# Substitutions in a nanobody directed at Cmr5

A tryptophan sits on a helical face of the CRISPR type III-B/RAMP module-associated protein Cmr5 from Cyanophyceae, offering a broad ring among polar and charged neighbours. This protein is the target, and the binder is a 120-residue nanobody.

Target sequence: MPWQAYALDEKARKLVKDALNGDKNIREPSKQAFKEAYKMRATVAYGLERFWGEAKRHEDSPALAKYWKATWDVLVETLEKAEVKLPKHNNVAAMADELWKLPREDQQIALAVLTQLCDCMVWWTQRYKNDAK

Starting binder sequence: QVQLQESGGGLVQPGGSLRLSCAASGSISGILMMGWYRQTPGNQRELVATINPDGFAMYADSLKGRFTISRENAENTVYLQMNSLKPEDTAIYYCKYLELLEDGDAKEYWGQGTQVTVSS

Folding the sequences together gives this model.
Amino acid sequence: MPWQAYALDEKARKLVKDALNGDKNIREPSKQAFKEAYKMRATVAYGLERFWGEAKRHEDSPALAKYWKATWDVLVETLEKAEVKLPKHNNVAAMADELWKLPREDQQIALAVLTQLCDCMVWWTQRYKNDAK
Amino acid sequence: QVQLQESGGGLVQPGGSLRLSCAASGSISGILMMGWYRQTPGNQRELVATINPDGFAMYADSLKGRFTISRENAENTVYLQMNSLKPEDTAIYYCKYLELLEDGDAKEYWGQGTQVTVSS
Repeated sequence: MPWQAYALDEKARKLVKDALNGDKNIREPSKQAFKEAYKMRATVAYGLERFWGEAKRHEDSPALAKYWKATWDVLVETLEKAEVKLPKHNNVAAMADELWKLPREDQQIALAVLTQLCDCMVWWTQRYKNDAK
Repeated sequence: QVQLQESGGGLVQPGGSLRLSCAASGSISGILMMGWYRQTPGNQRELVATINPDGFAMYADSLKGRFTISRENAENTVYLQMNSLKPEDTAIYYCKYLELLEDGDAKEYWGQGTQVTVSS
């Protein structure tokens, strides 16, 4: 069961905390990271391919692109424990094709896990925003 | 103009229960999250529970098992069922709606708060 709320809650906490502190090699305002968690949660409604591709849409902001990719990587890791294997591609069209070929049940599981992960990330974003004051 | 109004607070004995509700007097498009916060004098508001439009709920660890958040989709109303209340639950409880804007910012809507007092 890849969706145990305990495990996703802790992974989301780390994702948000890392994003708010920035990468040691990249400087970026922590307030922009707050907005990104909200966008991630909204983006789930448009499917796996759209979510995966958002890192490329942030090419001018390496820290934001890294945040989206790190979130996707947590999804991949979580789903492997549930024996759901997501494709790996660098090409957008190829990745879209491979995601579409996934069994419907696997697509539904992946979206459910991603949704919960992002909901936890919104929770921690709100928690840390409140504590920063 | 959207306004949130909490109700259902009051005085209750330890071990008792209360049900808070929060109704929106308007429409909010793009609701990302609805939630409850609480605050004691001199302290920051603390996040208690959230629920999203799809019904996924999360809670602060210290409240696990005693509080339940729920919503009524058709009426933009969110509820907090509080059971097994303890004196440390005494606080002003605020509801919050979080609206996602097109540019990725979020707009916060806060209620005026409702007092919950747990005392013998």

All structures and outcomes described here are computational predictions, assessed at the interface, rather than measurements. Residues are numbered sequentially along each chain, without an antibody numbering scheme.

Initially, binder Leu47, Thr50 and Met58 surround that tryptophan, Trp123, while binder Leu32, Leu98, Leu100 and Ala106 gather around target Tyr38. Binder Asp54, Asp105 and Glu108 form salt bridges with target Arg41, Lys35 and Lys129, respectively. Each trial modifies the working design, the best so far, in its binding loops, CDR1 to CDR3.

## Trial 1: G104R and D105Y

Consider G104R with D105Y. Predicted affinity is about that of the starting design, which remains the working design. In CDR3, Tyr105 gives up the aspartate's salt bridge to target Lys35, while Arg104 reaches target Ala33 and Lys35 and pairs with Glu36. One salt bridge may compensate for the other.

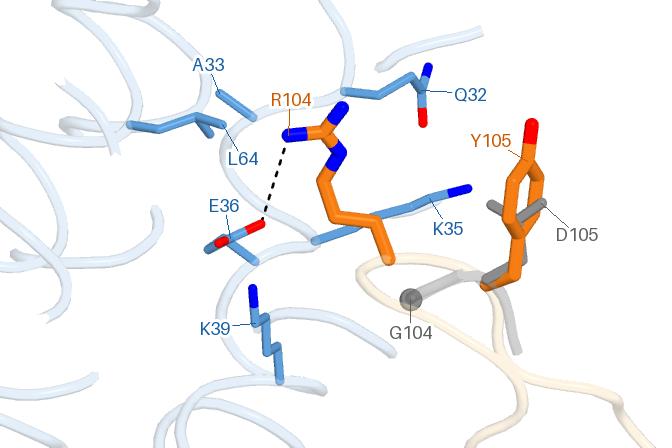
G104R and D105Y near target Lys35 and Glu36, with old side chains gray, new ones orange and target residues blue. The close-ups each come from a single predicted structure, whose polar contacts are dashed; only those that persist from model to model count as bonds in the text.

## Trial 2: Y59T and E108R

The model predicts greatly impaired binding for Y59T with E108R. Binder Tyr59 in CDR2 only grazes target Trp123, whereas Glu108 in CDR3 pairs with target Lys129. Reversing that charge plausibly creates repulsion, although the variant cannot be placed reliably.

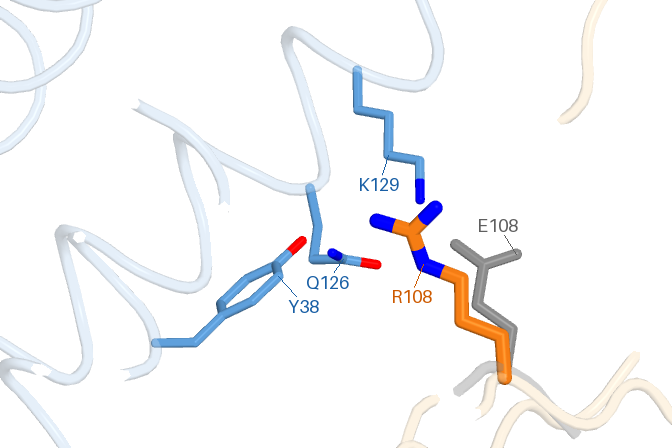
E108R laid onto the earlier pose, beside target Tyr38, Gln126 and Lys129.

## Trial 3: T50I and N52K

Relative to the working design, T50I with N52K is predicted to bind far worse. In CDR2, Thr50 rests against target Trp123 and Asn52 hydrogen-bonds to target Asp119. No dependable pose emerges for the variant. Lysine complements aspartate in charge but may be too long here.

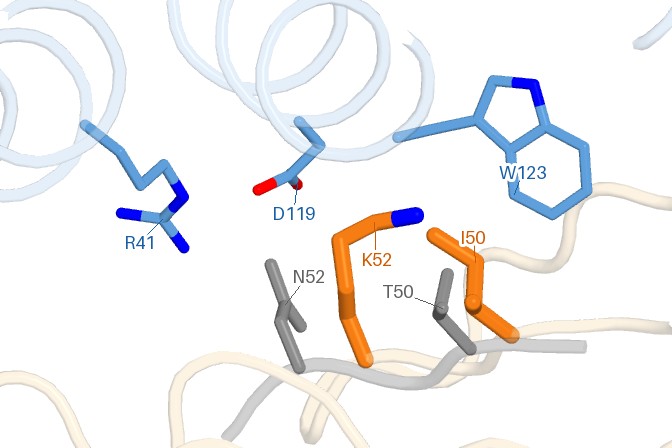
T50I and N52K with target Arg41, Asp119 and Trp123.

## Trial 4: F56Y and G104R

One would expect the F56Y and G104R variant to bind more weakly than the working design. It adds a hydroxyl to the CDR2 ring that meets target Gln116 and replaces a flexible CDR3 glycine. With its placement uncertain, contacts cannot explain the loss.

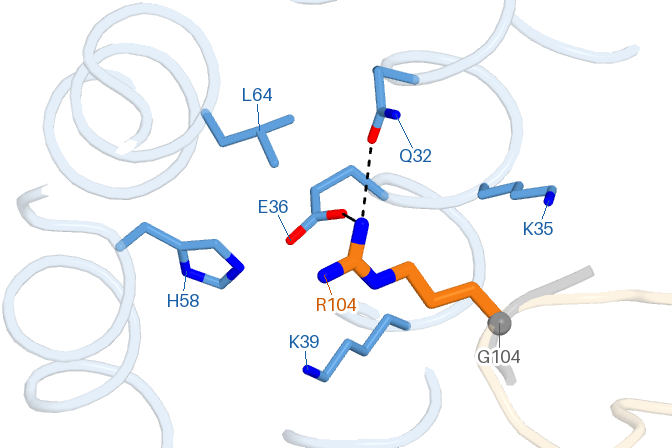
G104R near target Lys35, Glu36 and Lys39.

## Trial 5: G30R, L32I and D105T

Consider G30R, L32I and D105T together. Predicted affinity falls. In CDR1, Gly30 has no steady partner, but Leu32 lies against target Tyr38 and Arg41. Reshaping that leucine or removing the binder charge that pairs with target Lys35 could be costly, though the new pose is unresolved.

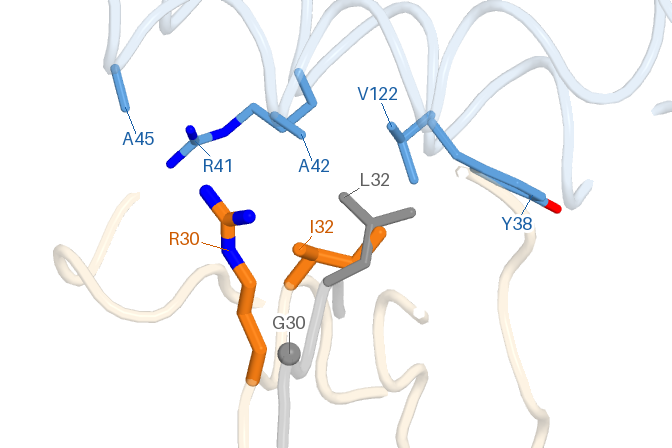
L32I and G30R near target Tyr38, Arg41 and Ala42.

## Trial 6: Y59D and L98I

For Y59D with L98I, the model indicates impaired binding. The first puts a charge near target Trp123, and the second moves the branch point of a CDR3 side chain touching target Tyr38. Without a trustworthy pose, neither can be singled out.

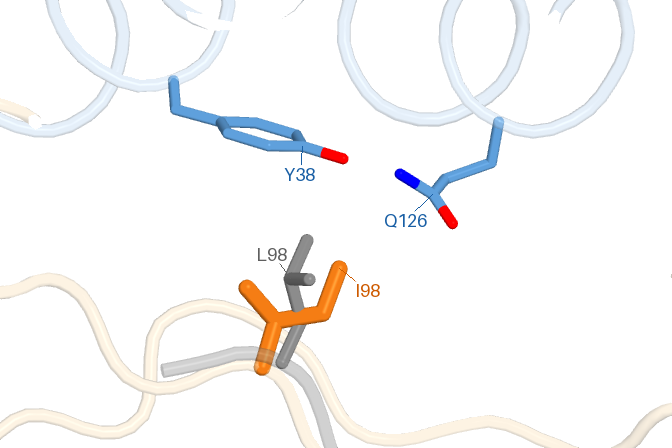
L98I beside target Tyr38 and Gln126.

## Trial 7: F56W and L100I

Relative to the working design, F56W with L100I is predicted to bind far better. Where Phe56 meets target Gln116, the larger Trp56 lies against Asp119 and Cys120. Binder Ile100 keeps the leucine's contact with target Tyr38 and adds Arg41 and Val122.

Elsewhere, binder Ile31 takes over from Leu32 against target Arg41, and binder Glu102 gains a hydrogen bond to target Tyr46. A closer fit probably explains the gain, though the two contributions cannot be separated. Both substitutions enter the working design.

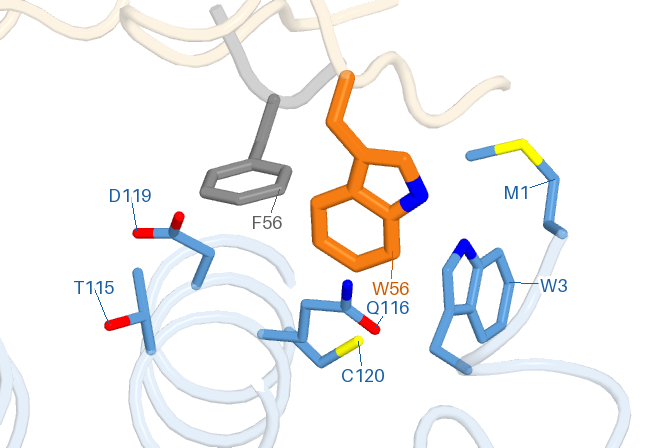
F56W with target Gln116, Asp119 and Cys120.

## Trial 8: I31L and G104L

One would expect I31L with G104L to bind much more weakly than the new working design. Binder Leu31 retains target Arg41 but loses Ala42, and Leu104 finds no steady partner. Binder Leu98 also leaves target Tyr38, suggesting that CDR3 is disturbed.

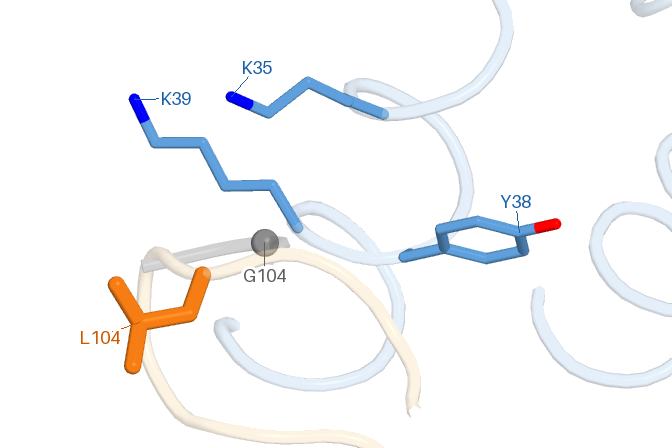
G104L near target Lys35, Tyr38 and Lys39.

## Trial 9: W56I and D103L

Consider W56I with D103L. Computed affinity is essentially unchanged, and neither is kept. Binder Ile56 gives up target Asp119 and Cys120 and merely brushes Gln116, while position 103 stays marginal. The tryptophan therefore seems dispensable, at least in this pairing.

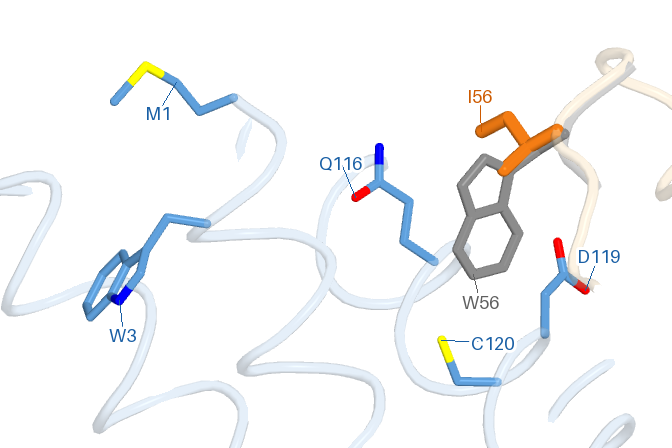
W56I near target Gln116, Asp119 and Cys120.

## Trial 10: W56F and I100K

Modelling W56F with I100K gives severely impaired binding, and no reliable pose. The ring at binder position 56 shrinks, and a charge replaces the isoleucine lodged against target Tyr38, Arg41 and Val122. Lysine likely suits that partly nonpolar, partly positive patch poorly.

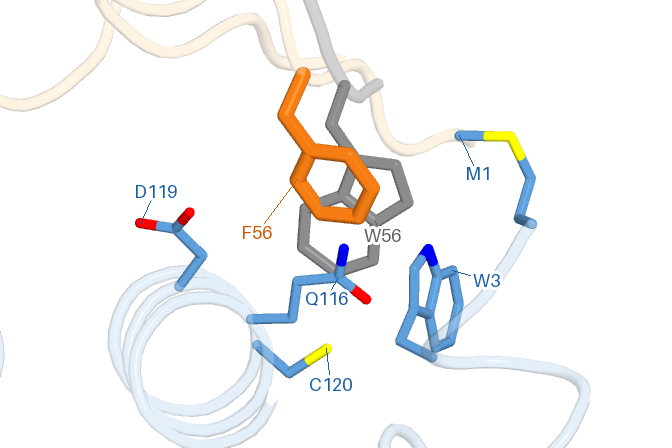
W56F near target Gln116, Asp119 and Cys120.

## Trial 11: I31V, N52S and E102R

Against the working design, the combination of I31V, N52S and E102R is predicted to bind better. Binder Val31 still touches target Arg41, and the compact Ser52 preserves the hydrogen bond to target Asp119. Binder Arg102 leans on target Tyr46, replacing a hydrogen bond, but approaches the like-charged target Arg50. These contacts do not clearly explain the gain. All three substitutions are carried forward.

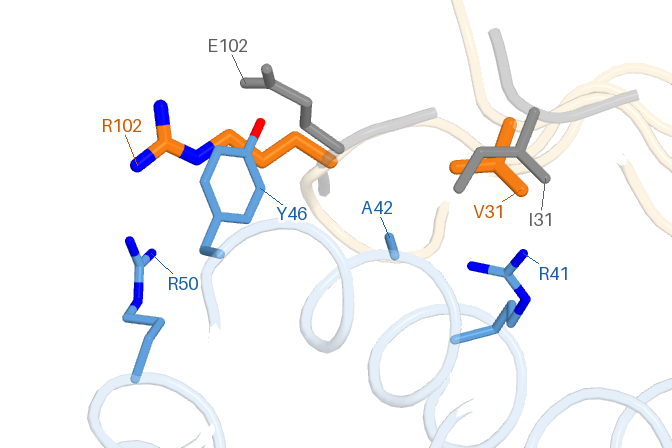
E102R and I31V with target Arg41, Tyr46 and Arg50.

## Trial 12: T50S and R102N

One would expect T50S with R102N to bind about as tightly as the working design, which stays unchanged. Binder Ser50 maintains contact with target Trp123. Binder Asn102 touches and hydrogen-bonds to target Tyr46, so this position apparently needs no positive charge.

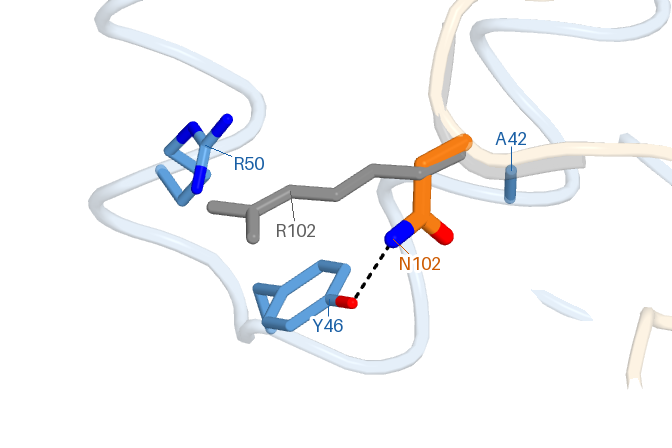
R102N beside target Tyr46 and Arg50.

## Trial 13: D54R and L98W

Consider D54R with L98W. Predicted affinity drops sharply, and the pose becomes uncertain. In CDR2, Arg54 replaces the acidic partner of target Arg41, while bulky Trp98 replaces a leucine fitted against target Tyr38 and Gln126. Repulsion and crowding are both plausible.

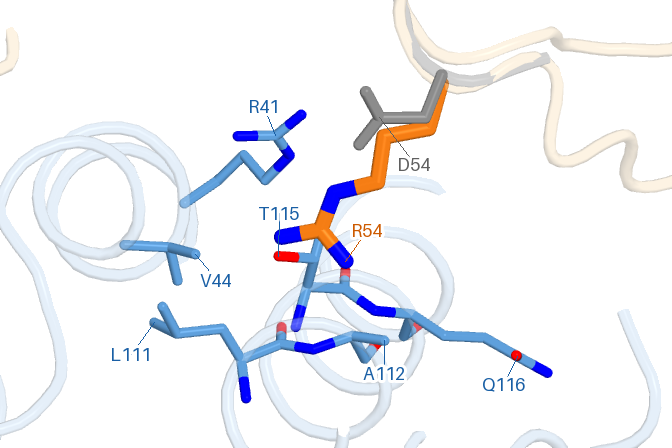
D54R laid onto the earlier pose, near target Arg41 and Thr115.

## Trial 14: Y59I and L98E

The model's result for Y59I with L98E is greatly impaired binding. Binder position 59 still only grazes target Trp123. Binder Glu98 hydrogen-bonds to target Tyr38 and Gln126, but Ile100 loses target Arg41. The new bonds may not repay the cost of stripping water from a carboxylate.

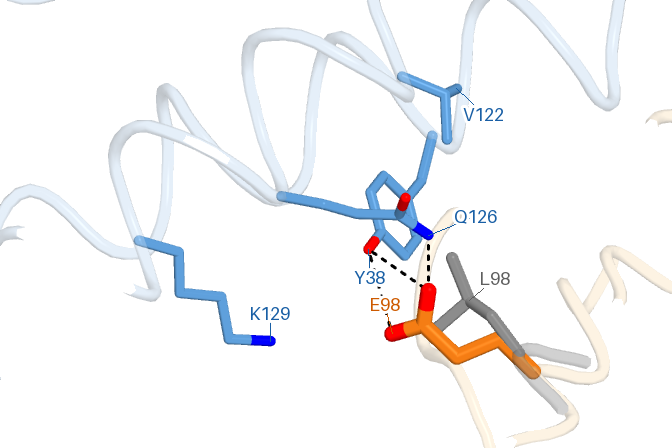
L98E with target Tyr38, Val122 and Gln126.

## Trial 15: T50M, S52H and K96T

Relative to the working design, T50M, S52H and K96T together are predicted to bind far worse. Binder Met50 still meets target Trp123, which Thr96 in CDR3 just brushes. Binder His52 touches target Asp119 and Cys120 but lacks the serine's hydrogen bond. The pose shifts and framework contacts with target Asn130 disappear, perhaps because the larger CDR2 side chains displace the binder.

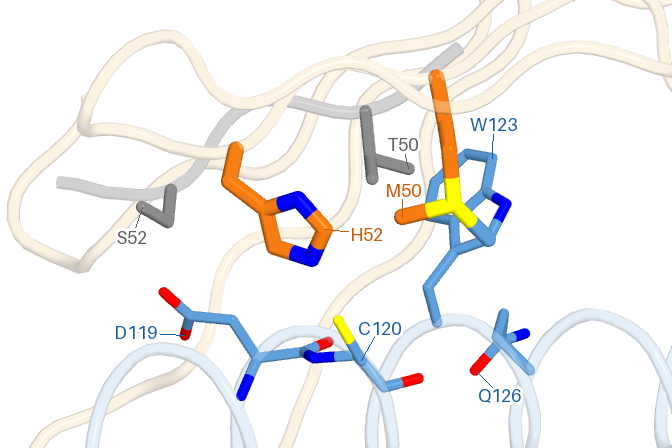
S52H and T50M with target Asp119, Cys120 and Trp123.

## Trial 16: W56F, M58K and I100L

One would expect the W56F, M58K and I100L variant to bind much more weakly. It undoes trial 7 and puts a charge where binder Met58 covers target Asp9, Cys120 and Trp123. The modelled binder relocates, with Lys58 pairing with target Asp106 and Leu100 meeting target Ala7, Leu8 and Thr78. This suggests a poorer fit at the original site.

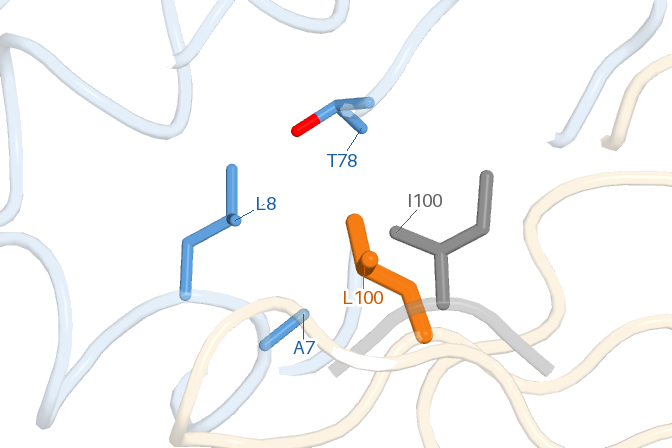
I100L near target Ala7, Leu8 and Thr78, with the old binder laid onto the new pose.

## Trial 17: D54L, I100V and R102K

Consider D54L, I100V and R102K. Computed affinity is greatly lowered. Binder Leu54 touches target Thr115 but cannot form the salt bridge to Arg41. The shorter Val100 retains only target Tyr38, while Lys102 stays against target Tyr46. Lost contacts around target Arg41 are a likely cause.

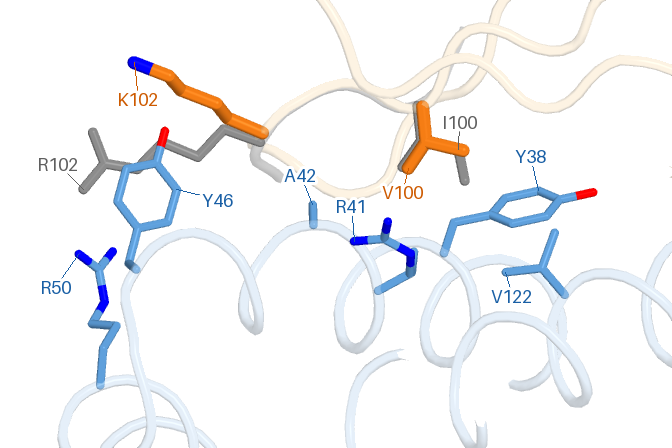
I100V and R102K with target Tyr38, Arg41, Tyr46 and Val122.

## Trial 18: D54L, D103G and E108S

For D54L, D103G and E108S, the model predicts severely impaired binding. Three binder carboxylates vanish, including the partners of target Arg41 and Lys129. Weaker charge complementarity is a reasonable inference, though there is no reliable pose to inspect.

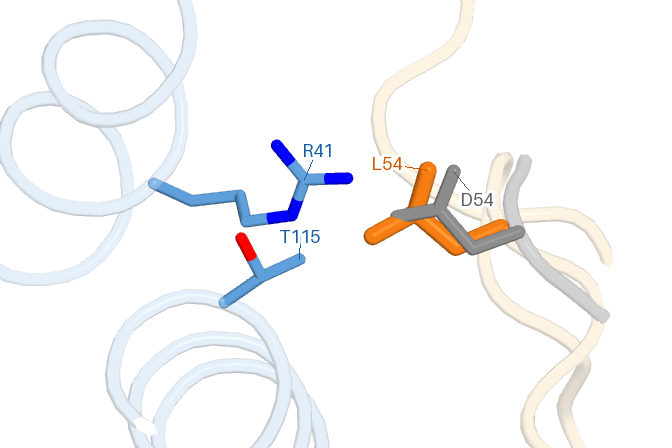
D54L laid onto the earlier pose, near target Arg41 and Thr115.

## The resulting design: I31V, N52S, F56W, L100I and E102R

The best design is that of trial 11, which is predicted to bind far better than the start.

Final binder sequence: QVQLQESGGGLVQPGGSLRLSCAASGSISGVLMMGWYRQTPGNQRELVATISPDGWAMYADSLKGRFTISRENAENTVYLQMNSLKPEDTAIYYCKYLEILRDGDAKEYWGQGTQVTVSS

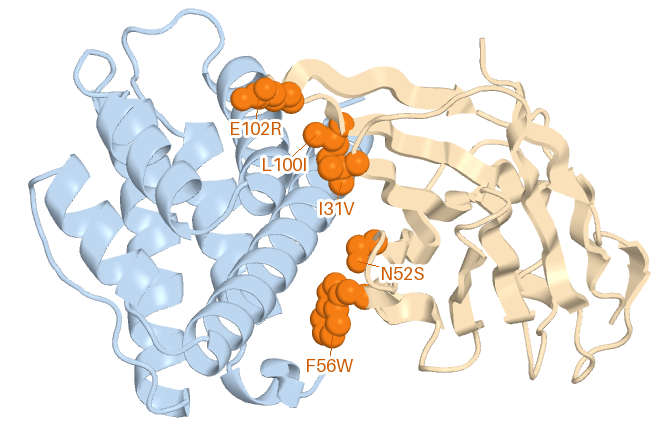
The final complex, with the target pale blue, the binder pale orange and the side chains that differ from the start as orange spheres.

## What this target wants from a binder

The predictions favor two closely fitted patches. Binder Leu47, Met58 and a small residue at position 50 surround target Trp123. Binder Leu98 and Ile100 cover target Tyr38, with the isoleucine also reaching Arg41 and Val122.

Around these patches, they favor a small hydrogen-bonding side chain at binder position 52 for target Asp119, and acids at positions 54 and 108 for target Arg41 and Lys129. Binder positions 56 and 102 appear more tolerant, accepting tryptophan or isoleucine and arginine or asparagine, respectively.

Because substitutions come in groups, each preference is an inference. Taken together, the predictions argue against charges at binder positions 58, 98 and 100, added bulk at 50 and 52, and loss of the acids at 54 and 108.